The starting design was an antibody Fv modelled against the sulfur carrier subunit of molybdopterin synthase from Pseudomonadota, with its heavy chain lying across the target's strands and its light chain beside a helix and the C-terminal tail.

Target: MIRILYFASLRERLGSDGETVSDAPGSVAALRAALAARGGDWQQAFAGDQRVLVAVNQEMADDASLLKDGDEVGFFPPVTGG

Starting design: VH: EVQLVESGPGLVQPSQSLSITCTVSGFSMNWVLFHWVRQSPGKGLEWLGVIWFNGSTDYNAAFISRLSITKDNSKSQVFFKMNSLQPNDTAVYYCDRDSMANEGERYWGQGTLVTVSA VL: DVLMTQSPLSLPVSLGDQASISCRSSQTVQDEDGFNYLEWYLQKPGQSPKLLIYKGSDRAYGVPDRFSGSGSGTDFTLKISRVEAEDLGVYYCFQILHLPLTFGGGTKLEIK

The two are predicted to dock like this:
């Protein structure tokens, strides 16, 4: 089970501040693909261009990062002013 | 309720170091940033730096040679240290919490006055 | 550093008047997605600054709807539709796109 948090403008785009996924994908790449497969706003946010940054358990991560049960995954846009 | 309380020395002699502790309560330390800002009559509000949720820092280049921001999540404390103070560093020093989850909620401490004797 | 210029420096008004405060940045504070990284703060006498507006136009939690922010890029305006006595203080704009983050010089709202 993985907890997902959406931050900044991504919350507005998706209409959600977070969700829980019961079956953990093996990696961040797999998680992005699963989210993009929903279509619509998720596809636009997560498909292909990597504009969305990711952190796993408070540490910056990349697509190769592995995910395990109990992980907390934060997604946010690349531009931050603070 | 969310609280931030700055605790500093009040009076500092020229060339000495300044240490301020920001003690926070009423929220999780996860996914938050802490900014340090000072306010003086001559220069108004000046942003000094920020510590990110993962402990990374960004500093104002004008202060980077003498400024260090750290934190201890287990104690809910953020630490500010600035070296080589001069009289023009006299100001009220603030910590403030910036939440990635709640951008419209920003909480500042009451500030602590630091006077550097002339 | 991005220079934030506010006008006017002092704004005397009567209760019930509309007030308008301008903030101009020396560089755009809008990103490529069109988001404005511009905040407005009010500092009442004897208090720390309090967030009013973020992203140029979004009201912070608990801020009355008589406060509105507008503008984009380099030119921003804070409006108060009907000034109340509790609105007295100094208003600051603050940009959060470019390091170092920088404040405007302030606009003092005075009730006549």
């Amino acid at each position: 089970m993985i907890r997902i948090l959406y931050f900044a403008s991504l919350r507005e785009r998706l209409g959600s501040d977070g969700e829980t996924v019961s079956d953990a994908p093996g990696s961040v790449a797999a998680l992005r693909a699963a989210l993009a497969a929903r279509g619509g706003d998720w596809q636009q946010a997560f498909a292909g261009d990597q504009r969305v940054l990711v952190a796993v358990n408070q540490e910056m991560a990349d697509d190769a990062s592995l995910l395990k049960d109990g992980d907390e995954v934060g997604f946010f846009p690349p531009v931050t002013g603070g | 309720e969310v609280q931030l309380v700055e605790s500093g020395p009040g009076l500092v002699q020229p060339s000495q170091s300044l240490s301020i502790t920001c003690t926070v309560s009423g929220f999780s330390m996860n996914w938050v940033l802490f900014h340090w800002v000072r306010q003086s009559p001559g220069k108004g509000l000046e942003w000094l730096g920020v510590i990110w949720f993962n402990g990374s820092t960004d500093y104002n280049a004008a202060f980077i040679s003498r400024l260090s921001i750290t934190k201890d999540n287990s104690k809910s404390q953020v630490f500010f240290k600035m070296n080589s103070l001069q009289p023009n560093d006299t100001a009220v020093y603030y910590c403030d919490r910036d939440s990635m989850a709640n951008e419209g909620e920003r909480y500042w401490g009451q500030g602590t006055l630091v006077t550097v004797s002339a | 550093d991005v220079l934030m210029t506010q006008s006017p420096l002092s704004l005397p008004v009567s209760l019930g008047d509309q007030a308008s405060i301008s903030c101009r940045s020396s560089q755009t504070v809008q990103d490529e997605d069109g988001f404005n990284y511009l905040e407005w703060y009010l500092q009442k006498p004897g208090q720390s600054p309090k967030l009013l507006i973020y992203k140029g136009s979004d009201r912070a939690y608990g801020v009355p709807d008589r406060f509105s922010g507008s503008g984009s890029g380099t030119d921003f305006t804070l409006k108060i539709s009907r000034v109340e006595a509790e609105d007295l203080g100094v208003y600051y704009c603050f940009q959060i796109l470019h390091l170092p983050l920088t404040f405007g010089g302030g606009t003092k709202l005075e009730i006549k």

Every structure and binding effect here was computed, not measured. H: and L: mark heavy and light chain residues, target residues have no prefix, and numbering is sequential along each chain.

H:W31 nestled among L5, F7, A55, Q58, E72 and G74. Nearby, H:F53 rested on A55 and Q58, and H:M100 on F7 and F76. Salt bridges linked H:E103 to R11 and L:D33 to R13 and R51, while H:W52, L:Y37, L:I96 and L:L101 lined the tail, V79 to G82.

Trial 1, H:F53L, was expected to hurt badly. Phenylalanine had lain against A55 and Q58, and with leucine the complex could no longer be modelled reliably. Leucine is also hydrophobic, so the ring's size and flat face probably mattered.

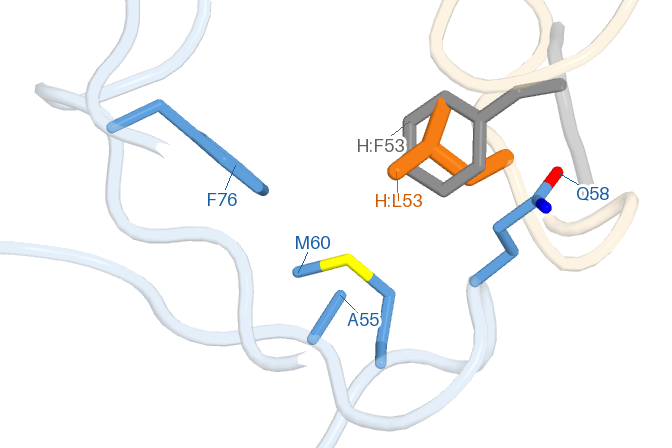
H:F53L beside A55, Q58, M60 and F76, with the old side chain gray, the new one orange and target residues blue. The close-ups each come from a single predicted structure, whose polar contacts are dashed; some don't hold up in repeat predictions, and the text doesn't count them.

Trial 2 made the swap H:N54S, which was expected to help greatly. Asparagine had grazed Q58, E59 and M60. Serine brushed only Q58 and M60, and neighboring H:F53 settled onto M60. A smaller neutral side chain may have let the loop fit more closely. This became the working design.

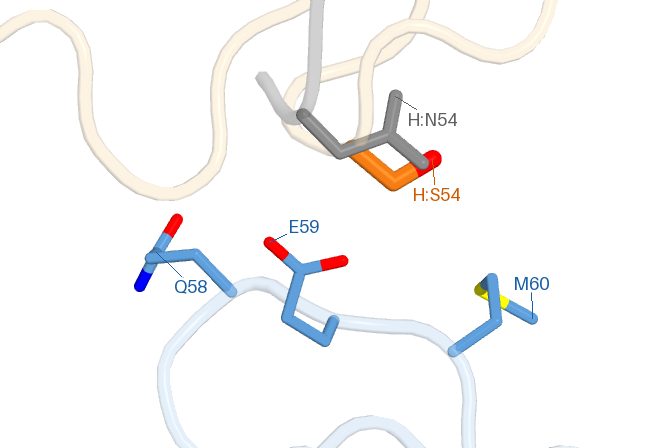
H:N54S beside Q58, E59 and M60.

In trial 3, L:D58Q left predicted binding about level. Glutamine removed a negative charge near E12 but found no lasting partner, and H:M100 lost its backbone hydrogen bond to R11. The effects may have cancelled, and the aspartate stayed.

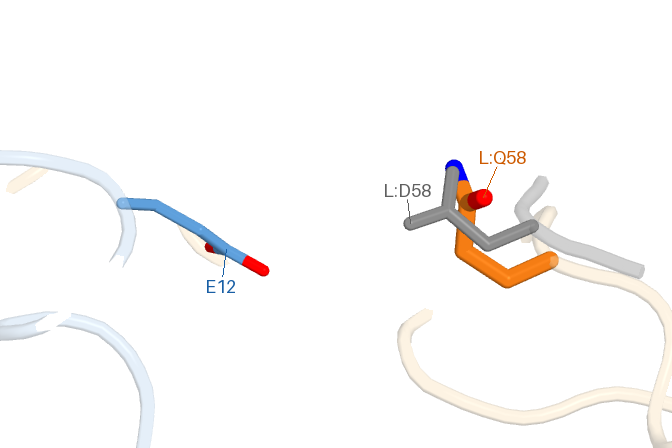
L:D58Q near E12.

L:L97F, in trial 4, was expected to make little difference and was not kept. Neither side chain engaged the target consistently, so the extra bulk apparently added nothing. L:Y37 slipped off V79 at no evident cost.

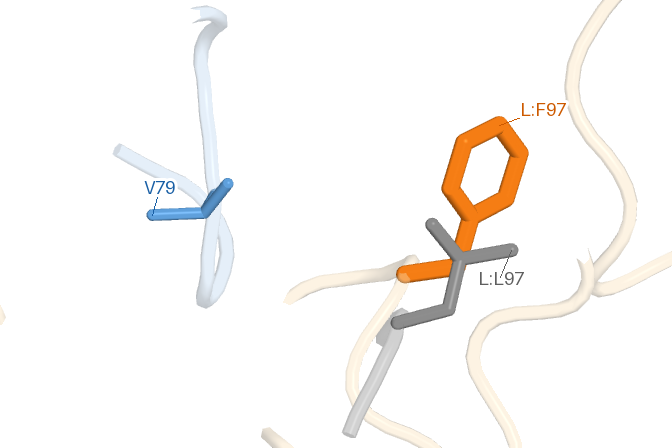
L:L97F near V79.

Trial 5 brought in H:M100Y, a swap expected to hurt. Tyrosine kept methionine's contacts with F7 and F76, added A8, and traded the backbone hydrogen bond to R11 for one to A8. Elsewhere, H:N30 bonded to Q58 and H:A101 met R11, but H:F53 left M60. Despite the additions, a rigid ring may have fitted less comfortably than flexible methionine, which stayed.

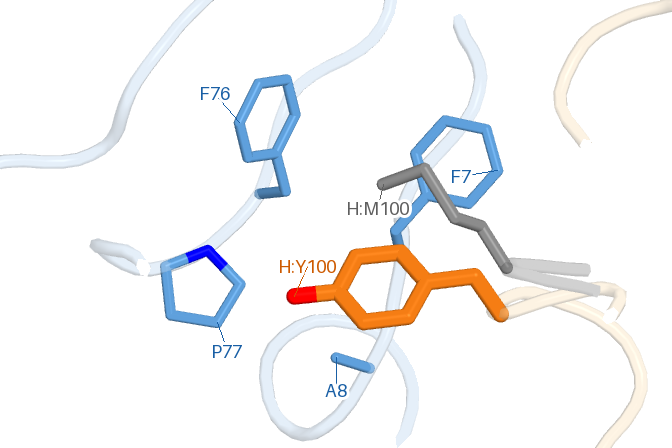
H:M100Y among F7, A8, F76 and P77.

With H:E103D in trial 6, the prediction hardly moved. The shorter acid gave up the R11 salt bridge and merely skimmed G82, while H:M100 shifted from F76 and R11 toward A8. However, neither this residue nor L:D58 now sat close to E12, and reduced repulsion may have offset the losses. The working design kept glutamate.

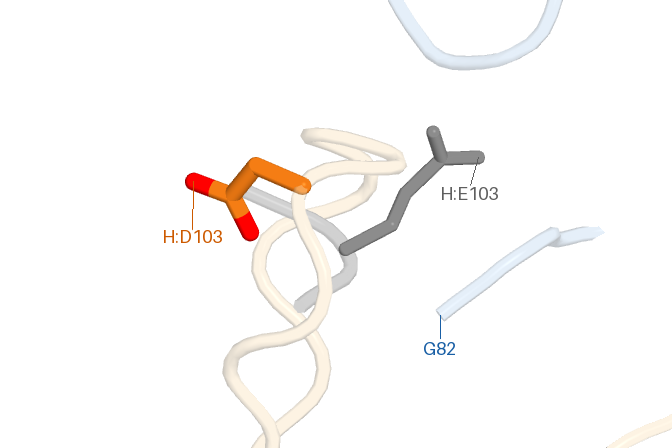
H:E103D near G82, with the old binder laid onto the new pose.

Trial 7's H:M100P was expected to hurt severely. Methionine had supplied packing against F7 and F76 and a backbone hydrogen bond to R11, whereas proline yielded no dependable bound structure. Its short ring restricts the backbone and removes the amide hydrogen, so it probably distorted the loop. The swap was dropped.

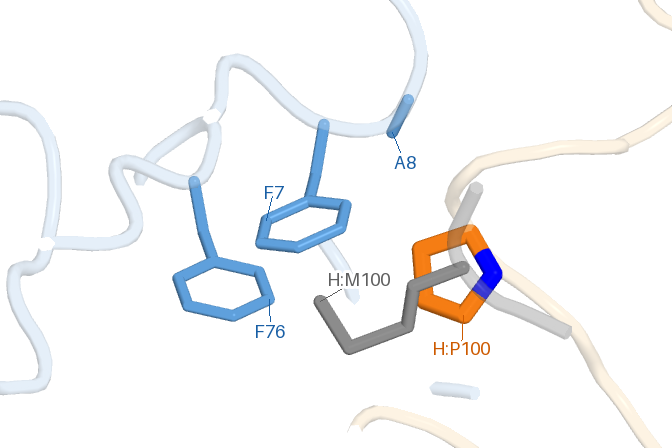
H:M100P beside F7, A8 and F76.

Trial 8 introduced H:A101E, and this was expected to help. Alanine had only grazed F7 and R11. Glutamate lay against F7 and made a backbone hydrogen bond to R11, while L:D58 moved away from E12 and H:F53 lost M60. Longer reach and eased repulsion may both have contributed. The swap joined H:N54S in the working design.

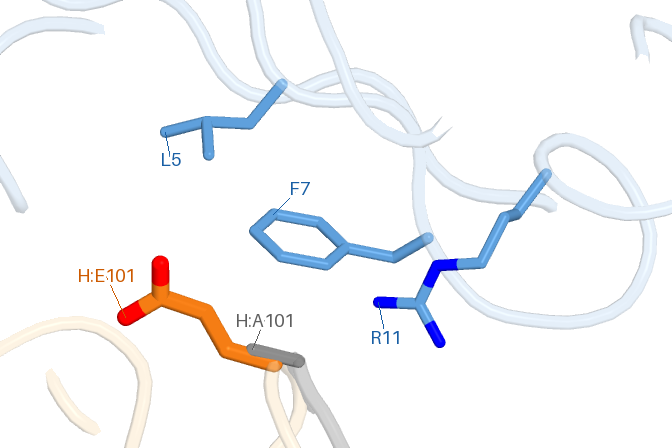
H:A101E beside L5, F7 and R11.

H:F53Y, in trial 9, was expected to hurt a great deal and was discarded. Phenylalanine had touched A55, Q58 and F76, but tyrosine held only Q58, and L:Y37 lost V79. The added hydroxyl probably fitted poorly against this hydrophobic patch. Together with the leucine result, that suggested a preference for a plain aromatic ring.

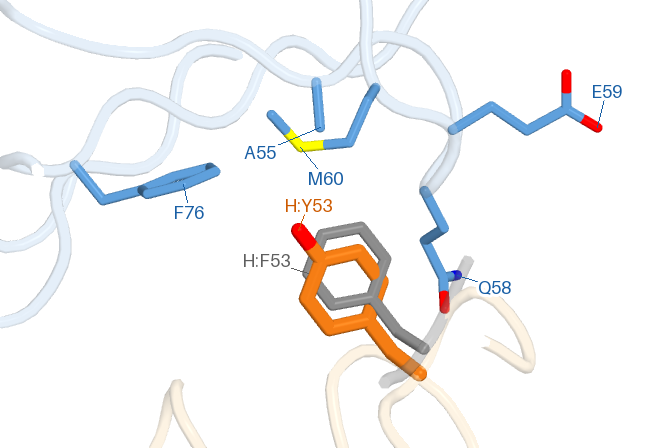
H:F53Y with A55, Q58, E59, M60 and F76.

Trial 10 tested H:V50I, which was expected to hurt. A glancing contact with G81 moved to G82. H:E101 gained L5 and a salt bridge to R3, but L:Y37 lost V79 and L:D33 lost a hydrogen bond to Q50. The extra carbon may have nudged the target away from the light chain. Valine stayed.

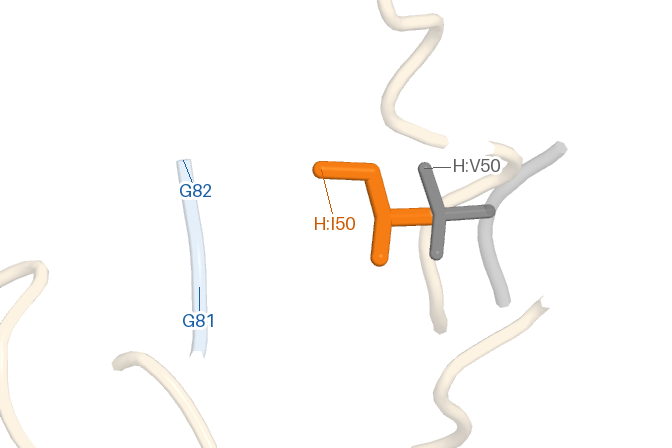
H:V50I near G81 and G82.

In trial 11, the expectation was that L:F35K would hurt. Lysine preserved the contact with S9 and formed a salt bridge with E12, while H:E103 lost its bridge to R11. That loss had been tolerated in trial 6, so giving up the aromatic surface may also have mattered. Phenylalanine was retained.

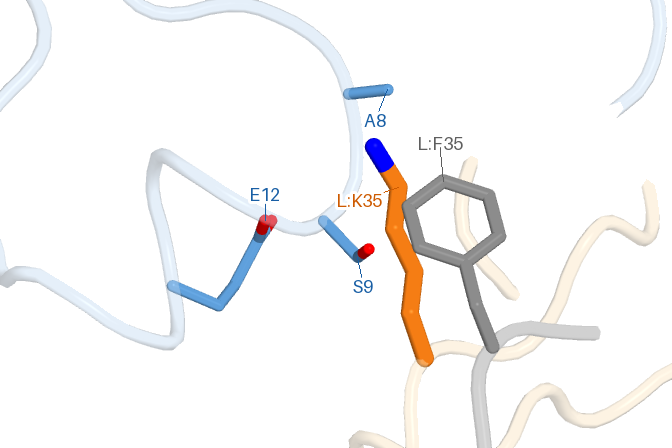
L:F35K beside A8, S9 and E12.

Trial 12, H:E101Y, was expected to hurt and went no further. Tyrosine kept both the F7 packing and the backbone hydrogen bond to R11, so the contacts did not explain the decline. Glutamate's charge or flexibility may have counted for more than simply reaching F7.

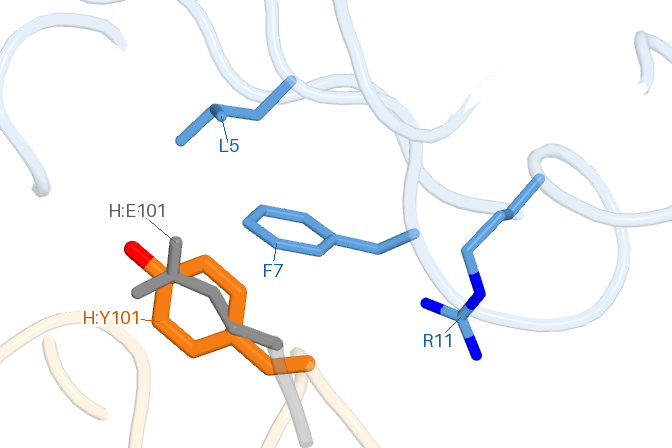
H:E101Y beside L5, F7 and R11.

The swap in trial 13, H:D58E, was expected to help. Aspartate had just reached G81 and G82, whereas glutamate hydrogen-bonded to T80. L:L101 also closed onto T80, and H:E103 onto G82. With the charge unchanged, the added length probably secured the tail. The working design took this swap too.

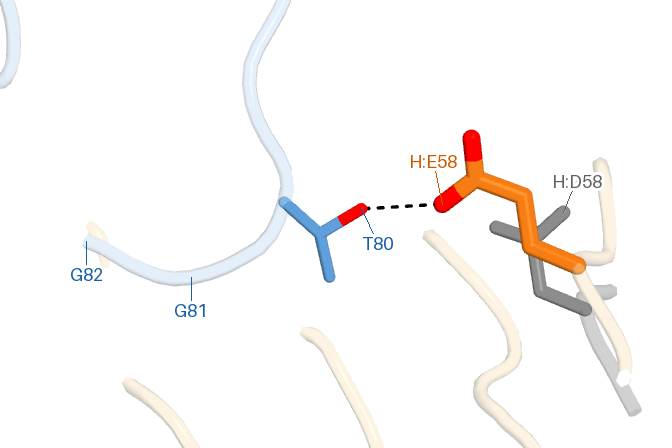
H:D58E with T80, G81 and G82.

No real change was expected from L:L99N in trial 14. Leucine had only brushed T80, and asparagine found no stable contact, so there was probably little to lose, even though H:E103 came off G82. Leucine remained.

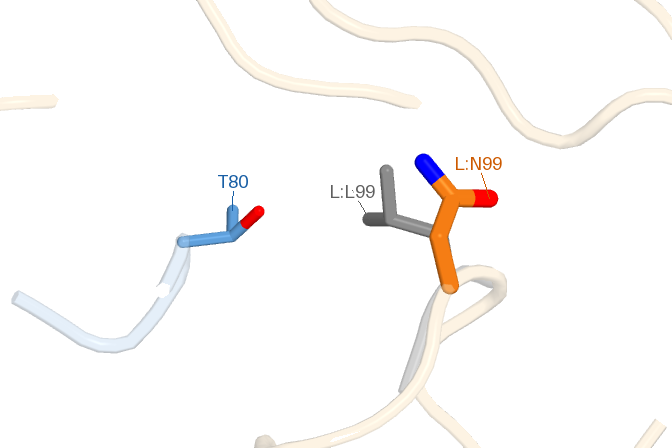
L:L99N near T80.

Trial 15 reversed a charge with H:E103K and was expected to hurt sharply. The salt bridge to R11 gave way to two neighboring positive charges, H:E58 lost its bond to T80, and H:M100 let go of F76 and R11. Aspartate here had shed the bridge and shifted H:M100 without penalty, making repulsion the likelier cause. The swap was rejected.

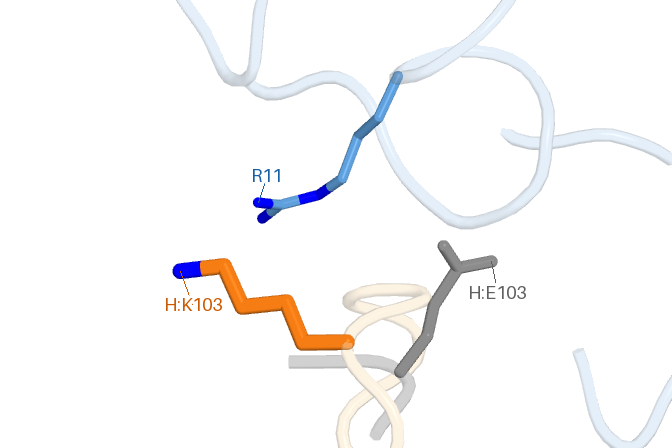
H:E103K near R11, with the old binder laid onto the new pose.

In trial 16, H:S54D was expected to hurt heavily. Serine had sat lightly against Q58, E59 and M60, but aspartate pressed its negative charge against E59. Contacts with T80, G81 and G82 broke, although L:L99 gained T80, suggesting that local repulsion shifted the wider interface. Serine stayed.

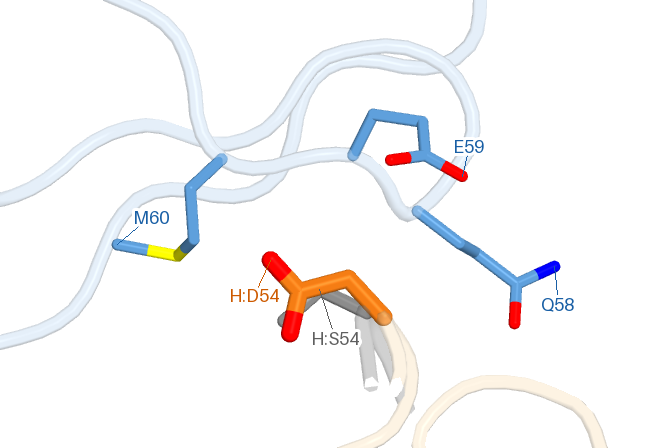
H:S54D beside Q58, E59 and M60.

The best design overall came from trial 13 and carried H:N54S, H:A101E and H:D58E. Together, these swaps were expected to help greatly relative to the start, and the interface was modelled with confidence.

Final design: VH: EVQLVESGPGLVQPSQSLSITCTVSGFSMNWVLFHWVRQSPGKGLEWLGVIWFSGSTEYNAAFISRLSITKDNSKSQVFFKMNSLQPNDTAVYYCDRDSMENEGERYWGQGTLVTVSA VL: DVLMTQSPLSLPVSLGDQASISCRSSQTVQDEDGFNYLEWYLQKPGQSPKLLIYKGSDRAYGVPDRFSGSGSGTDFTLKISRVEAEDLGVYYCFQILHLPLTFGGGTKLEIK

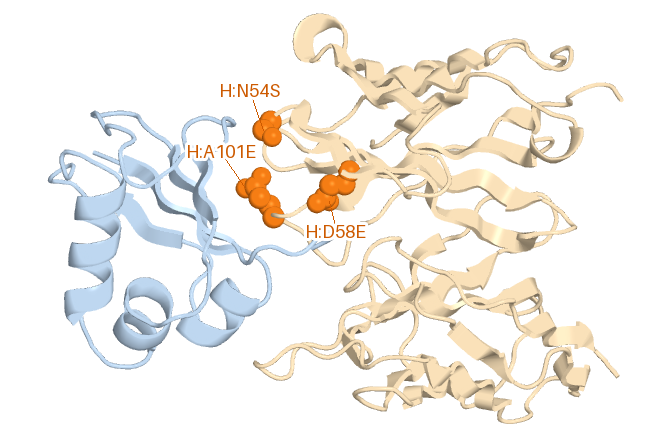
The final complex, with the target pale blue, the binder pale orange and side chains that differ from the start as orange spheres.

For this target, the predictions favored a hydrophobic core of H:W31, H:F53 and H:M100 over F7, A55 and F76. The tryptophan was never varied, but phenylalanine beat leucine and tyrosine, and flexible methionine beat tyrosine and proline. Around that core, they favored a small neutral residue at H:54, glutamate at H:101 beside F7 and R11, and an acid at H:58 long enough to reach T80. Either acid served at H:103, while L:58, L:97 and L:99 each tolerated the one swap tried.

The clearest things to avoid were disturbing the core and placing negative charge at H:54 against E59 or positive charge at H:103 against R11. The predictions also disfavored extra bulk at H:50 and trading the ring of L:F35 for lysine, even when that brought a new salt bridge.